# Minibinder design against bacterial ribonuclease P protein

The target was the protein component of bacterial ribonuclease P.

Target sequence: MLSRANRLTLGVDYRSVVRRGTRCAGAHTVTHIMARSDDDVRFGFIVSKAVGNAVVRNTVRRRLKAVCHEALAELDPGRDVVIRALNVSADADFATLRAEVLRCLRRGRA

Starting minibinder: QLSREFEVKMDPFEGGGRSMLFVRITNYRGNQVEAVFEFDEDGNVKISKEEAREIIEEIAERLGVSIELAEEFLELIAEARREDQ

Predicted structure:
């Protein structure tokens, strides 16, 4: 489970990452990554009603959180990340979402 | 006339325990501006003076429009309300 310390909570932080972060679009998600001046790693999620009903949205959100929790062991520190679920994300299996998101998260190592 | 040249999407979502609005404006060439705002307790969009200035400048630059038209987009955003659906 993604801990509270690794979560974006403020709209200003979401806005900053979306506006200033590097954009990585996949078939089911758009990931924004912005460097921080400290070592913290925080994740935010945009899963709108266009994705589906509340059950579907909660499932998509939980899957993305699980991928981010896994990624914490391997990501370089000092990042704020926002992941937006596209409408079609509800149709993807977990492995597909996982591979796509991890590909984006790993691009910042170089 | 503006809707013929632009697509405006405004999607409410819940993030970090807060009610927020995702906004995307796309021109006919596919250039985009994306932004996030919070709703206040009354369901109105919260936009600070600094945020307003920043988004107006970004809209004008990235979408190739006048400052006056960028201000019209900001007014449209400010009119959004949190939906209960």
């Amino acid at each position: 489970m993604l801990s509270r310390a690794n979560r974006l909570t403020l709209g200003v932080d979401y806005r900053s990452v979306v506006r200033r972060g590097t954009r990585c679009a996949g078939a089911h998600t758009v990931t924004h990554i912005m460097a921080r001046s400290d070592d913290d790693v925080r994740f935010g999620f945009i899963v709108s009603k266009a994705v589906g009903n509340a059950v579907v949205r909660n499932t998509v959100r939980r899957r993305l959180k699980a991928v981010c929790h896994e990624a914490l062991a391997e990501l370089d520190p000092g990042r704020d990340v926002v992941i937006r679920a596209l409408n079609v994300s509800a149709d993807a299996d977990f492995a597909t979402l996982r591979a796509e998101v991890l590909r984006c998260l790993r691009r910042g190592r170089a | 006339q503006l809707s013929r040249e632009f697509e405006v999407k405004m999607d409410p979502f819940e993030g970090g325990g807060r009610s927020m609005l995702f906004v995307r404006i796309t021109n006919y060439r596919g250039n985009q501006v994306e932004a996030v705002f919070e709703f206040d307790e009354d369901g109105n969009v919260k936009i600070s003076k600094e945020e307003a200035r920043e988004i107006i400048e970004e809209i004008a630059e990235r979408l190739g429009v006048s400052i006056e038209l960028a201000e019209e987009f900001l007014e449209l955003i400010a009119e959004a309300r949190r939906e209960d659906q």

All structures and binding effects below came from computation rather than measurement.

## 1. F37L+E38K

Binder Phe37, on strand 3, had no stable target contact, while Glu38 lay against target Gly11 and hydrogen-bonded to its backbone. Together, the edits were predicted to impair binding severely. The mutant could not be placed reliably on the target. Lysine may have been unwelcome on this arginine-rich surface, although its effect was not separated from the leucine's.

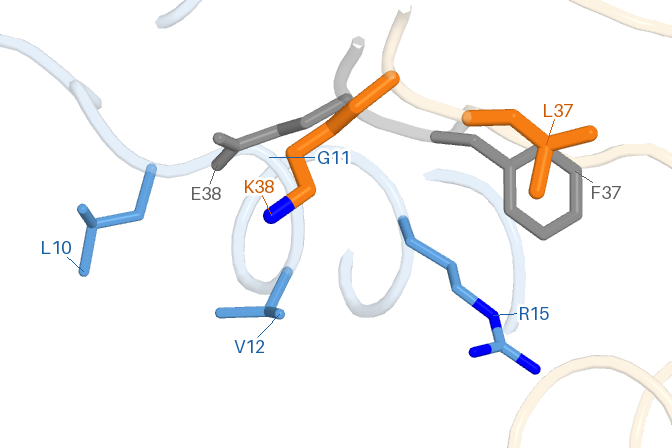
F37L+E38K near target Leu10, Gly11, Val12 and Arg15, with old side chains gray, new ones orange and target residues blue. Dashes in these pictures mark polar contacts in a single prediction; the text follows the consensus of the predictions, so the two can differ.

## 2. R18N+F22A

On binder strand 2, Arg18 touched target Leu10 and hydrogen-bonded to the Thr9 backbone, and Phe22 rested on target Ile46 and Arg84. Computed binding went down sharply, and no dependable bound structure emerged. Both edits shortened interface side chains, so either could have removed important support.

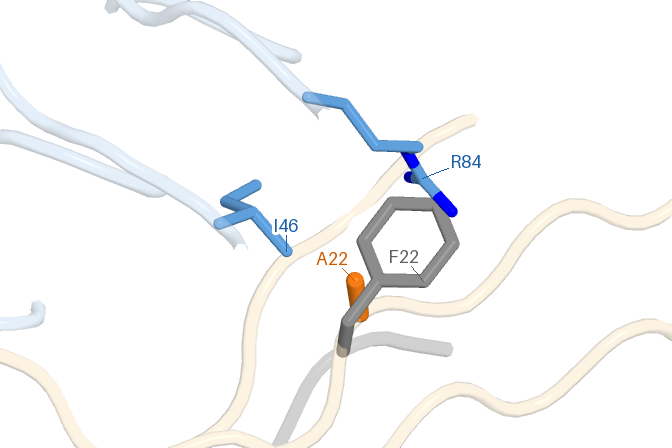
F22A beside target Ile46 and Arg84.

## 3. F37Y

This edit added a hydroxyl to binder Phe37, which had no persistent contact with the target. Predicted affinity increased, and the mutant became the running best. Tyr37 lay against target Arg15. An aromatic ring with a polar tip probably suited the long, charged arginine better than a wholly nonpolar ring did.

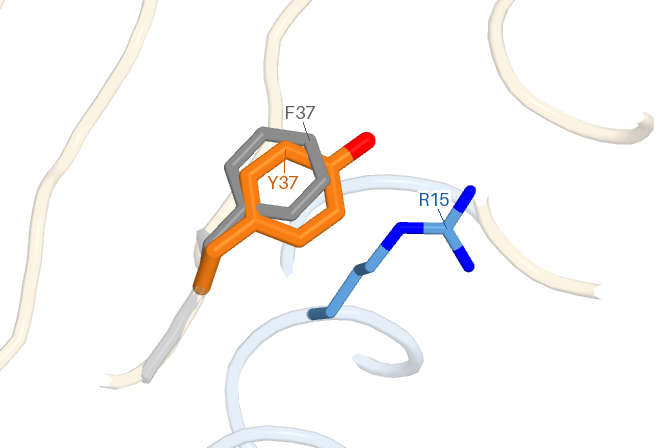
F37Y beside target Arg15.

## 4. F13I+G16W

Binder Phe13, on strand 1, contacted target Tyr14 and Ile46, while the loop residue Gly16 only grazed target Leu8, Thr9 and Tyr14. The pair was predicted to be very harmful.

Ile13 kept the contact with Ile46 but lost Tyr14. Trp16 reached target Leu2, Arg7, Thr9, Phe45 and Lys65 and hydrogen-bonded to the backbones of Leu8 and Phe43. Losing the aromatic contact, or forcing bulk into a glycine-rich turn, may have outweighed these additions.

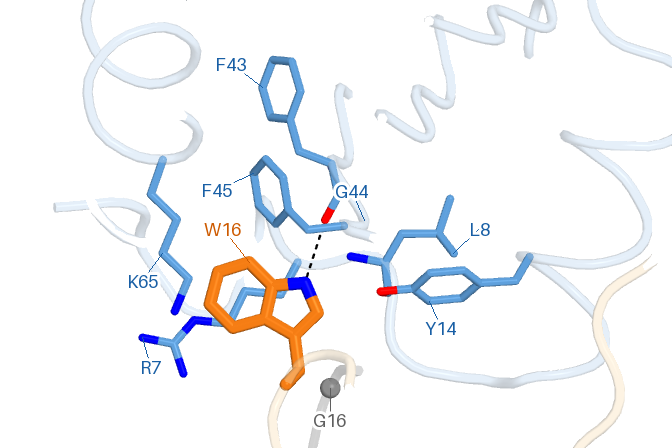
G16W among target Arg7, Leu8, Tyr14, Phe43, Phe45 and Lys65.

## 5. G15N

Binder Gly15, at the end of strand 1, brushed target Thr9, Tyr14 and Phe45. With asparagine there, computed binding went down. Asn15 touched target Tyr14 and formed hydrogen bonds with it and with the Leu8 backbone, so the contacts did not explain the decline. The turn may have needed glycine's flexibility.

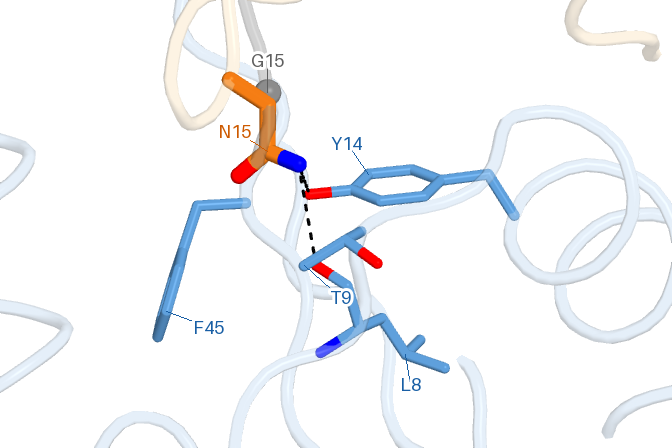
G15N near target Leu8, Thr9, Tyr14 and Phe45.

## 6. L69I

Leu69, in binder helix 2, made no lasting target contact. Predicted affinity was essentially unchanged, and the edit was not kept. Ile69 likewise stayed out of the interface, which probably explained the tolerance. Elsewhere, binder Arg18 shifted its packing from target Leu10 to Thr9.

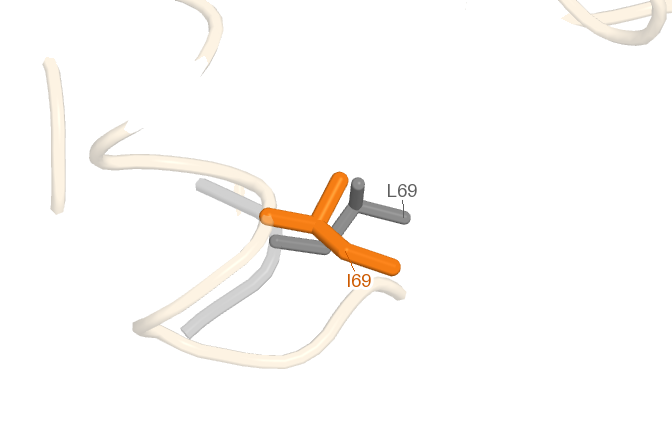
L69I, with no target residue near enough to draw.

## 7. E34Y+I55L

Binder Glu34, on strand 3, formed salt bridges with target Arg23 and Arg84, whereas Ile55, in helix 1, had no regular target partner. The combination was predicted to improve binding, and both edits joined F37Y in the running best.

Tyr34 settled against target Val18 and His32 and made a backbone hydrogen bond to Arg19, which Leu55 only skimmed. Binder Glu54 and Glu58 lost their salt bridges to Arg19. Aromatic packing may have been worth more than exposed charge pairs, but neither edit was tested alone.

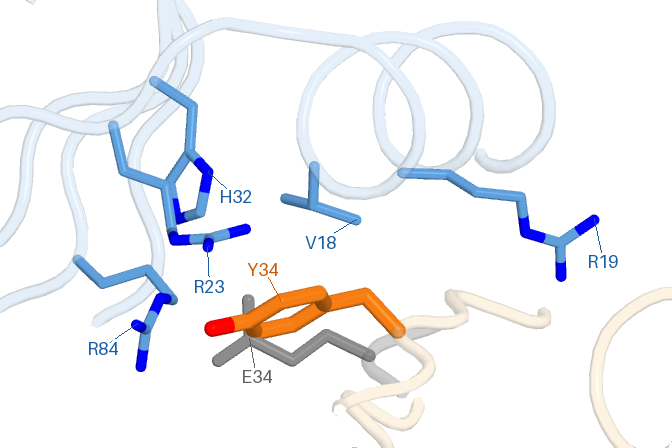
E34Y among target Val18, Arg19, Arg23, His32 and Arg84.

## 8. E5G+E58D

Binder Glu5 sat in a loop without a stable target contact, and Glu58, in helix 1, leaned on target Arg19. Computed binding stayed about level, so the running best was retained.

Gly5 remained off the interface. Asp58 formed a salt bridge with Arg19, and binder Glu54 paired with target Arg15 and Arg19, but binder Tyr34 lost its backbone hydrogen bond to Arg19. The gains and the loss may have cancelled.

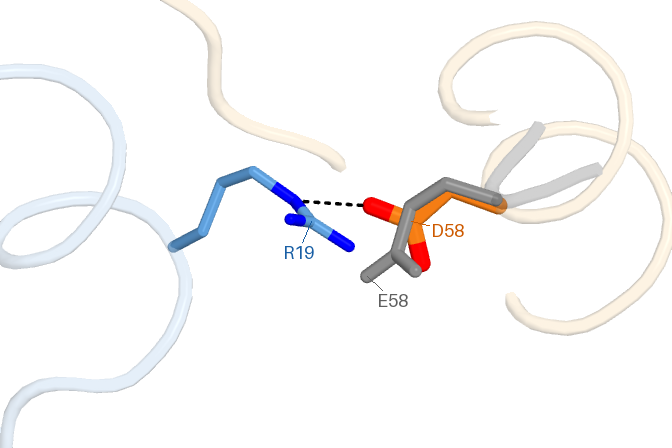
E58D beside target Arg19.

## 9. M20I+E51F

Met20, on binder strand 2, covered target Gly11 and Tyr14. Glu51, in binder helix 1, lay along target Arg15 and formed a salt bridge with it. Predicted affinity decreased greatly, leaving the mutant's placement uncertain. Branched isoleucine may have fitted poorly where flexible methionine had been, and phenylalanine could not replace the charge pair.

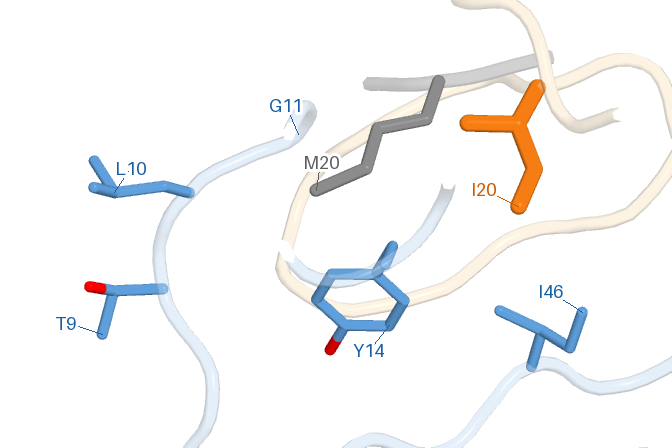
M20I near target Thr9, Leu10, Gly11, Tyr14 and Ile46.

## 10. E5G+A35S

Binder Glu5 had no consistent target partner, and Ala35, on strand 3, made only glancing contact with target Arg15, Val18 and Arg19. These edits were predicted to be helpful, and both were carried forward.

Ser35 pressed against Arg15 and hydrogen-bonded to Arg19, while Gly5 gained no contact. A small hydroxyl suited to the neighboring arginines seemed the likelier cause, especially as E5G had also appeared in the neutral mutant 8, though A35S was never isolated.

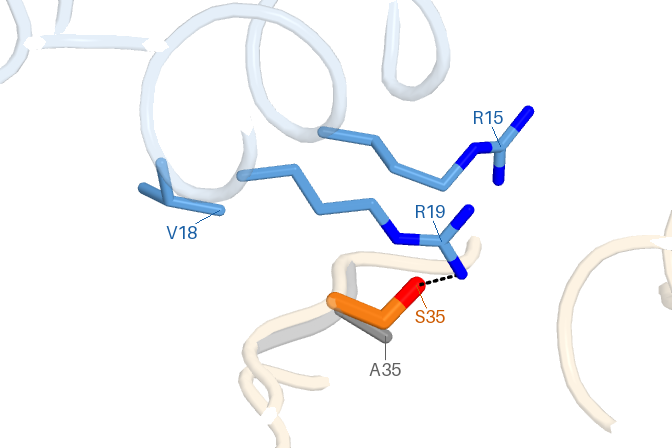
A35S near target Arg15, Val18 and Arg19.

## 11. Y37K+E51A

In the running best, binder Tyr37 and Glu51 both touched target Arg15. Glu51 also formed a salt bridge with it, and Tyr37 hydrogen-bonded to target Arg19. Computed binding went down steeply.

Lys37 put a positive charge near Arg15, and Ala51 no longer held that arginine. Binder Met20, Tyr34 and Ser35 also lost contacts, although Glu58 regained its salt bridge to Arg19. Repulsion and lost packing around Arg15 were the likely reasons.

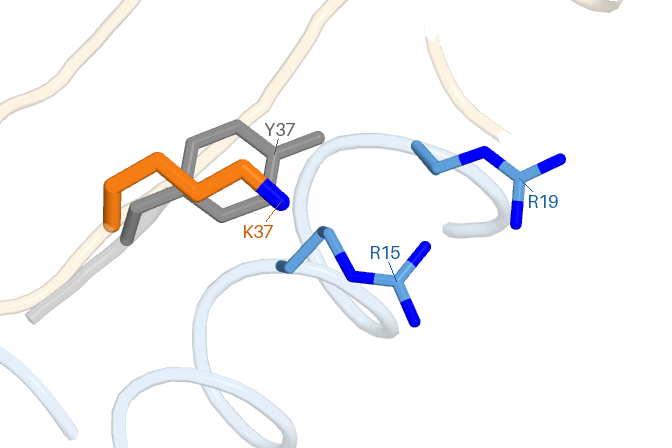
Y37K beside target Arg15 and Arg19.

## 12. Q32R+V36Y

On binder strand 3, Gln32 hydrogen-bonded to target Arg23, and Val36 nestled against target Tyr14 and Arg15, with a backbone hydrogen bond to the latter. The edits were predicted to impair binding strongly, and no trustworthy complex was obtained. Tyrosine may have been too large for the valine's space, and the new arginine may have repelled Arg23.

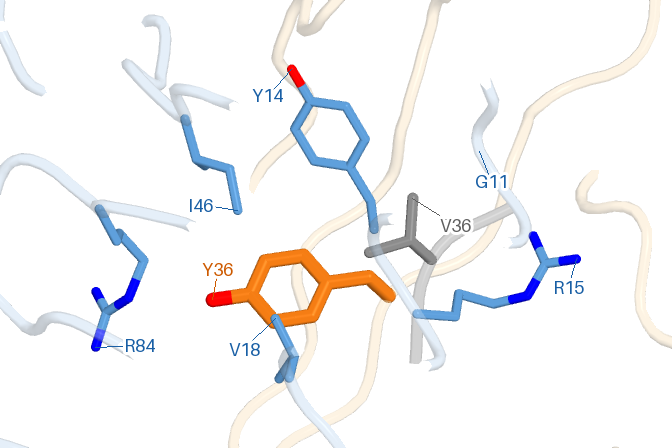
V36Y among target Gly11, Tyr14, Arg15, Val18, Ile46 and Arg84.

## 13. M20T+V36Q

Binder Met20 and Val36 shared target Tyr14, with Met20 also touching target Gly11 and Val36 touching Arg15. A large decrease in predicted affinity followed, with no clear binding arrangement. Both edits put polar groups in place of hydrophobic ones, which probably spoiled the packing around Tyr14.

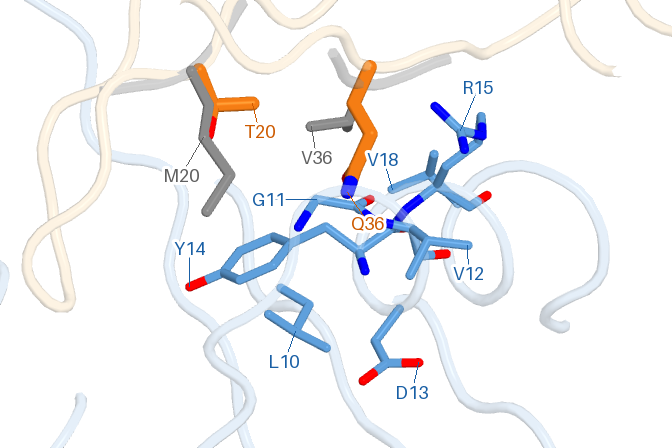
M20T+V36Q overlaid on the earlier design's pose, near target Gly11, Tyr14, Arg15 and Val18.

## 14. Y37L+E38P

Binder Tyr37 engaged target Arg15 and Arg19, and Glu38 hydrogen-bonded to the target Gly11 backbone. This pair was predicted to be highly harmful.

Leu37 and Pro38 merely brushed Arg15. Binder Arg18 and Tyr34 lost hydrogen bonds and Ser35 lost its packing, while new contacts with target Val18, Arg19 and Arg23 did not compensate. Besides removing glutamate's hydrogen bond, proline may have distorted strand 3, and leucine lacked tyrosine's ring and hydroxyl.

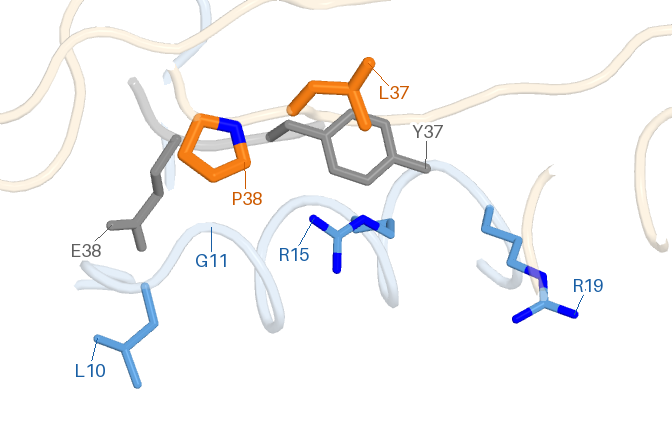
Y37L+E38P near target Leu10, Gly11, Arg15 and Arg19.

## 15. F13T+V36T

Binder Phe13 and Val36 both rested on target Tyr14, and also met target Ile46 and Arg15, respectively. Computed binding went far down.

Thr13 touched target Ile46, Val47 and Ser48, while Thr36 touched Val18 and kept the backbone hydrogen bond to Arg15. Neither packed against Tyr14. Binder Asp11, Pro12 and Glu14 gained hydrogen bonds, but Met20 lost target Gly11 and Phe22 lost target Ile46. The added polar contacts apparently could not replace hydrophobic packing.

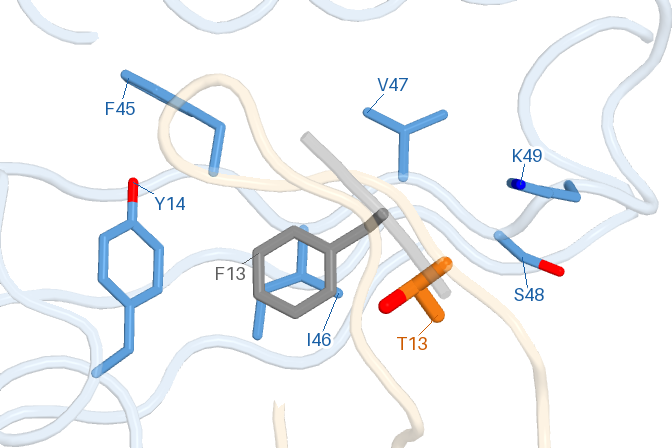
F13T near target Tyr14, Phe45, Ile46, Val47, Ser48 and Lys49.

## 16. Q32R+E51K

Binder Gln32 had a hydrogen bond to target Arg23, and Glu51 a salt bridge to target Arg15. Predicted affinity decreased sharply. Arg32 and Lys51 each brought a positive charge close to the respective arginine, and binder Tyr34 and Ser35 lost their hydrogen bonds to target Arg19. Repulsion at either or both sites was the likely cause.

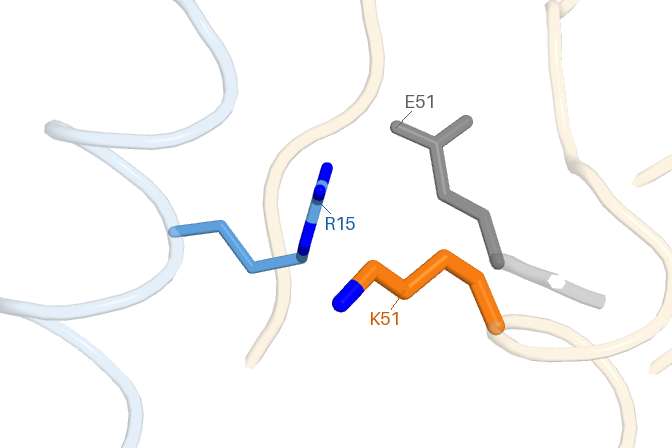
E51K beside target Arg15.

## The final design and what the target wanted

Mutant 10 was the overall best, carrying E5G+E34Y+A35S+F37Y+I55L. Its predicted binding was far better than the starting design's, and its interface was modelled with confidence.

Final sequence: QLSRGFEVKMDPFEGGGRSMLFVRITNYRGNQVYSVYEFDEDGNVKISKEEARELIEEIAERLGVSIELAEEFLELIAEARREDQ

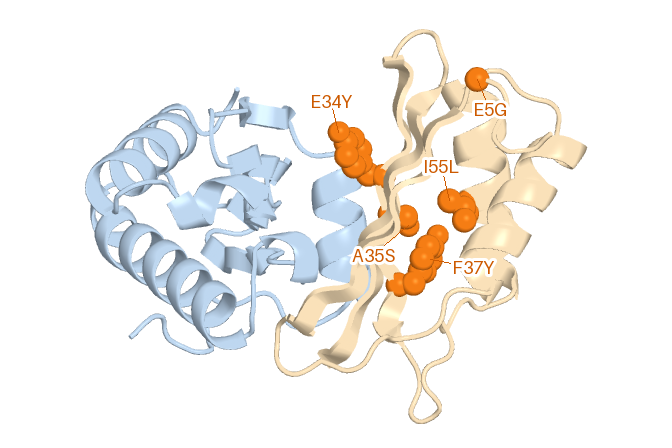
The final complex, with the target pale blue, the binder pale orange and side chains that differ from the start as orange spheres.

The predictions favored a hydrophobic center, with binder Phe13, Met20 and a compact Val36 around target Tyr14, and binder Phe13 and Phe22 against target Ile46. Beside it, binder Arg18 and Glu38 supplied hydrogen bonds to the target backbone at Thr9 and Gly11. These positions were only edited in pairs, so their individual importance remained an inference.

Around target Arg15, Arg19 and Arg23, the predictions favored neutral hydrogen-bonding side chains on binder strand 3 (Gln32, Tyr34, Ser35 and Tyr37), with the tyrosines adding aromatic packing, and an acidic Glu51 opposite Arg15. They argued against new positive charges near these arginines, polar or oversized replacements in the center, proline in strand 3, and side chains at binder Gly15 or possibly Gly16. Extra salt bridges and hydrogen bonds did not by themselves ensure better computed binding.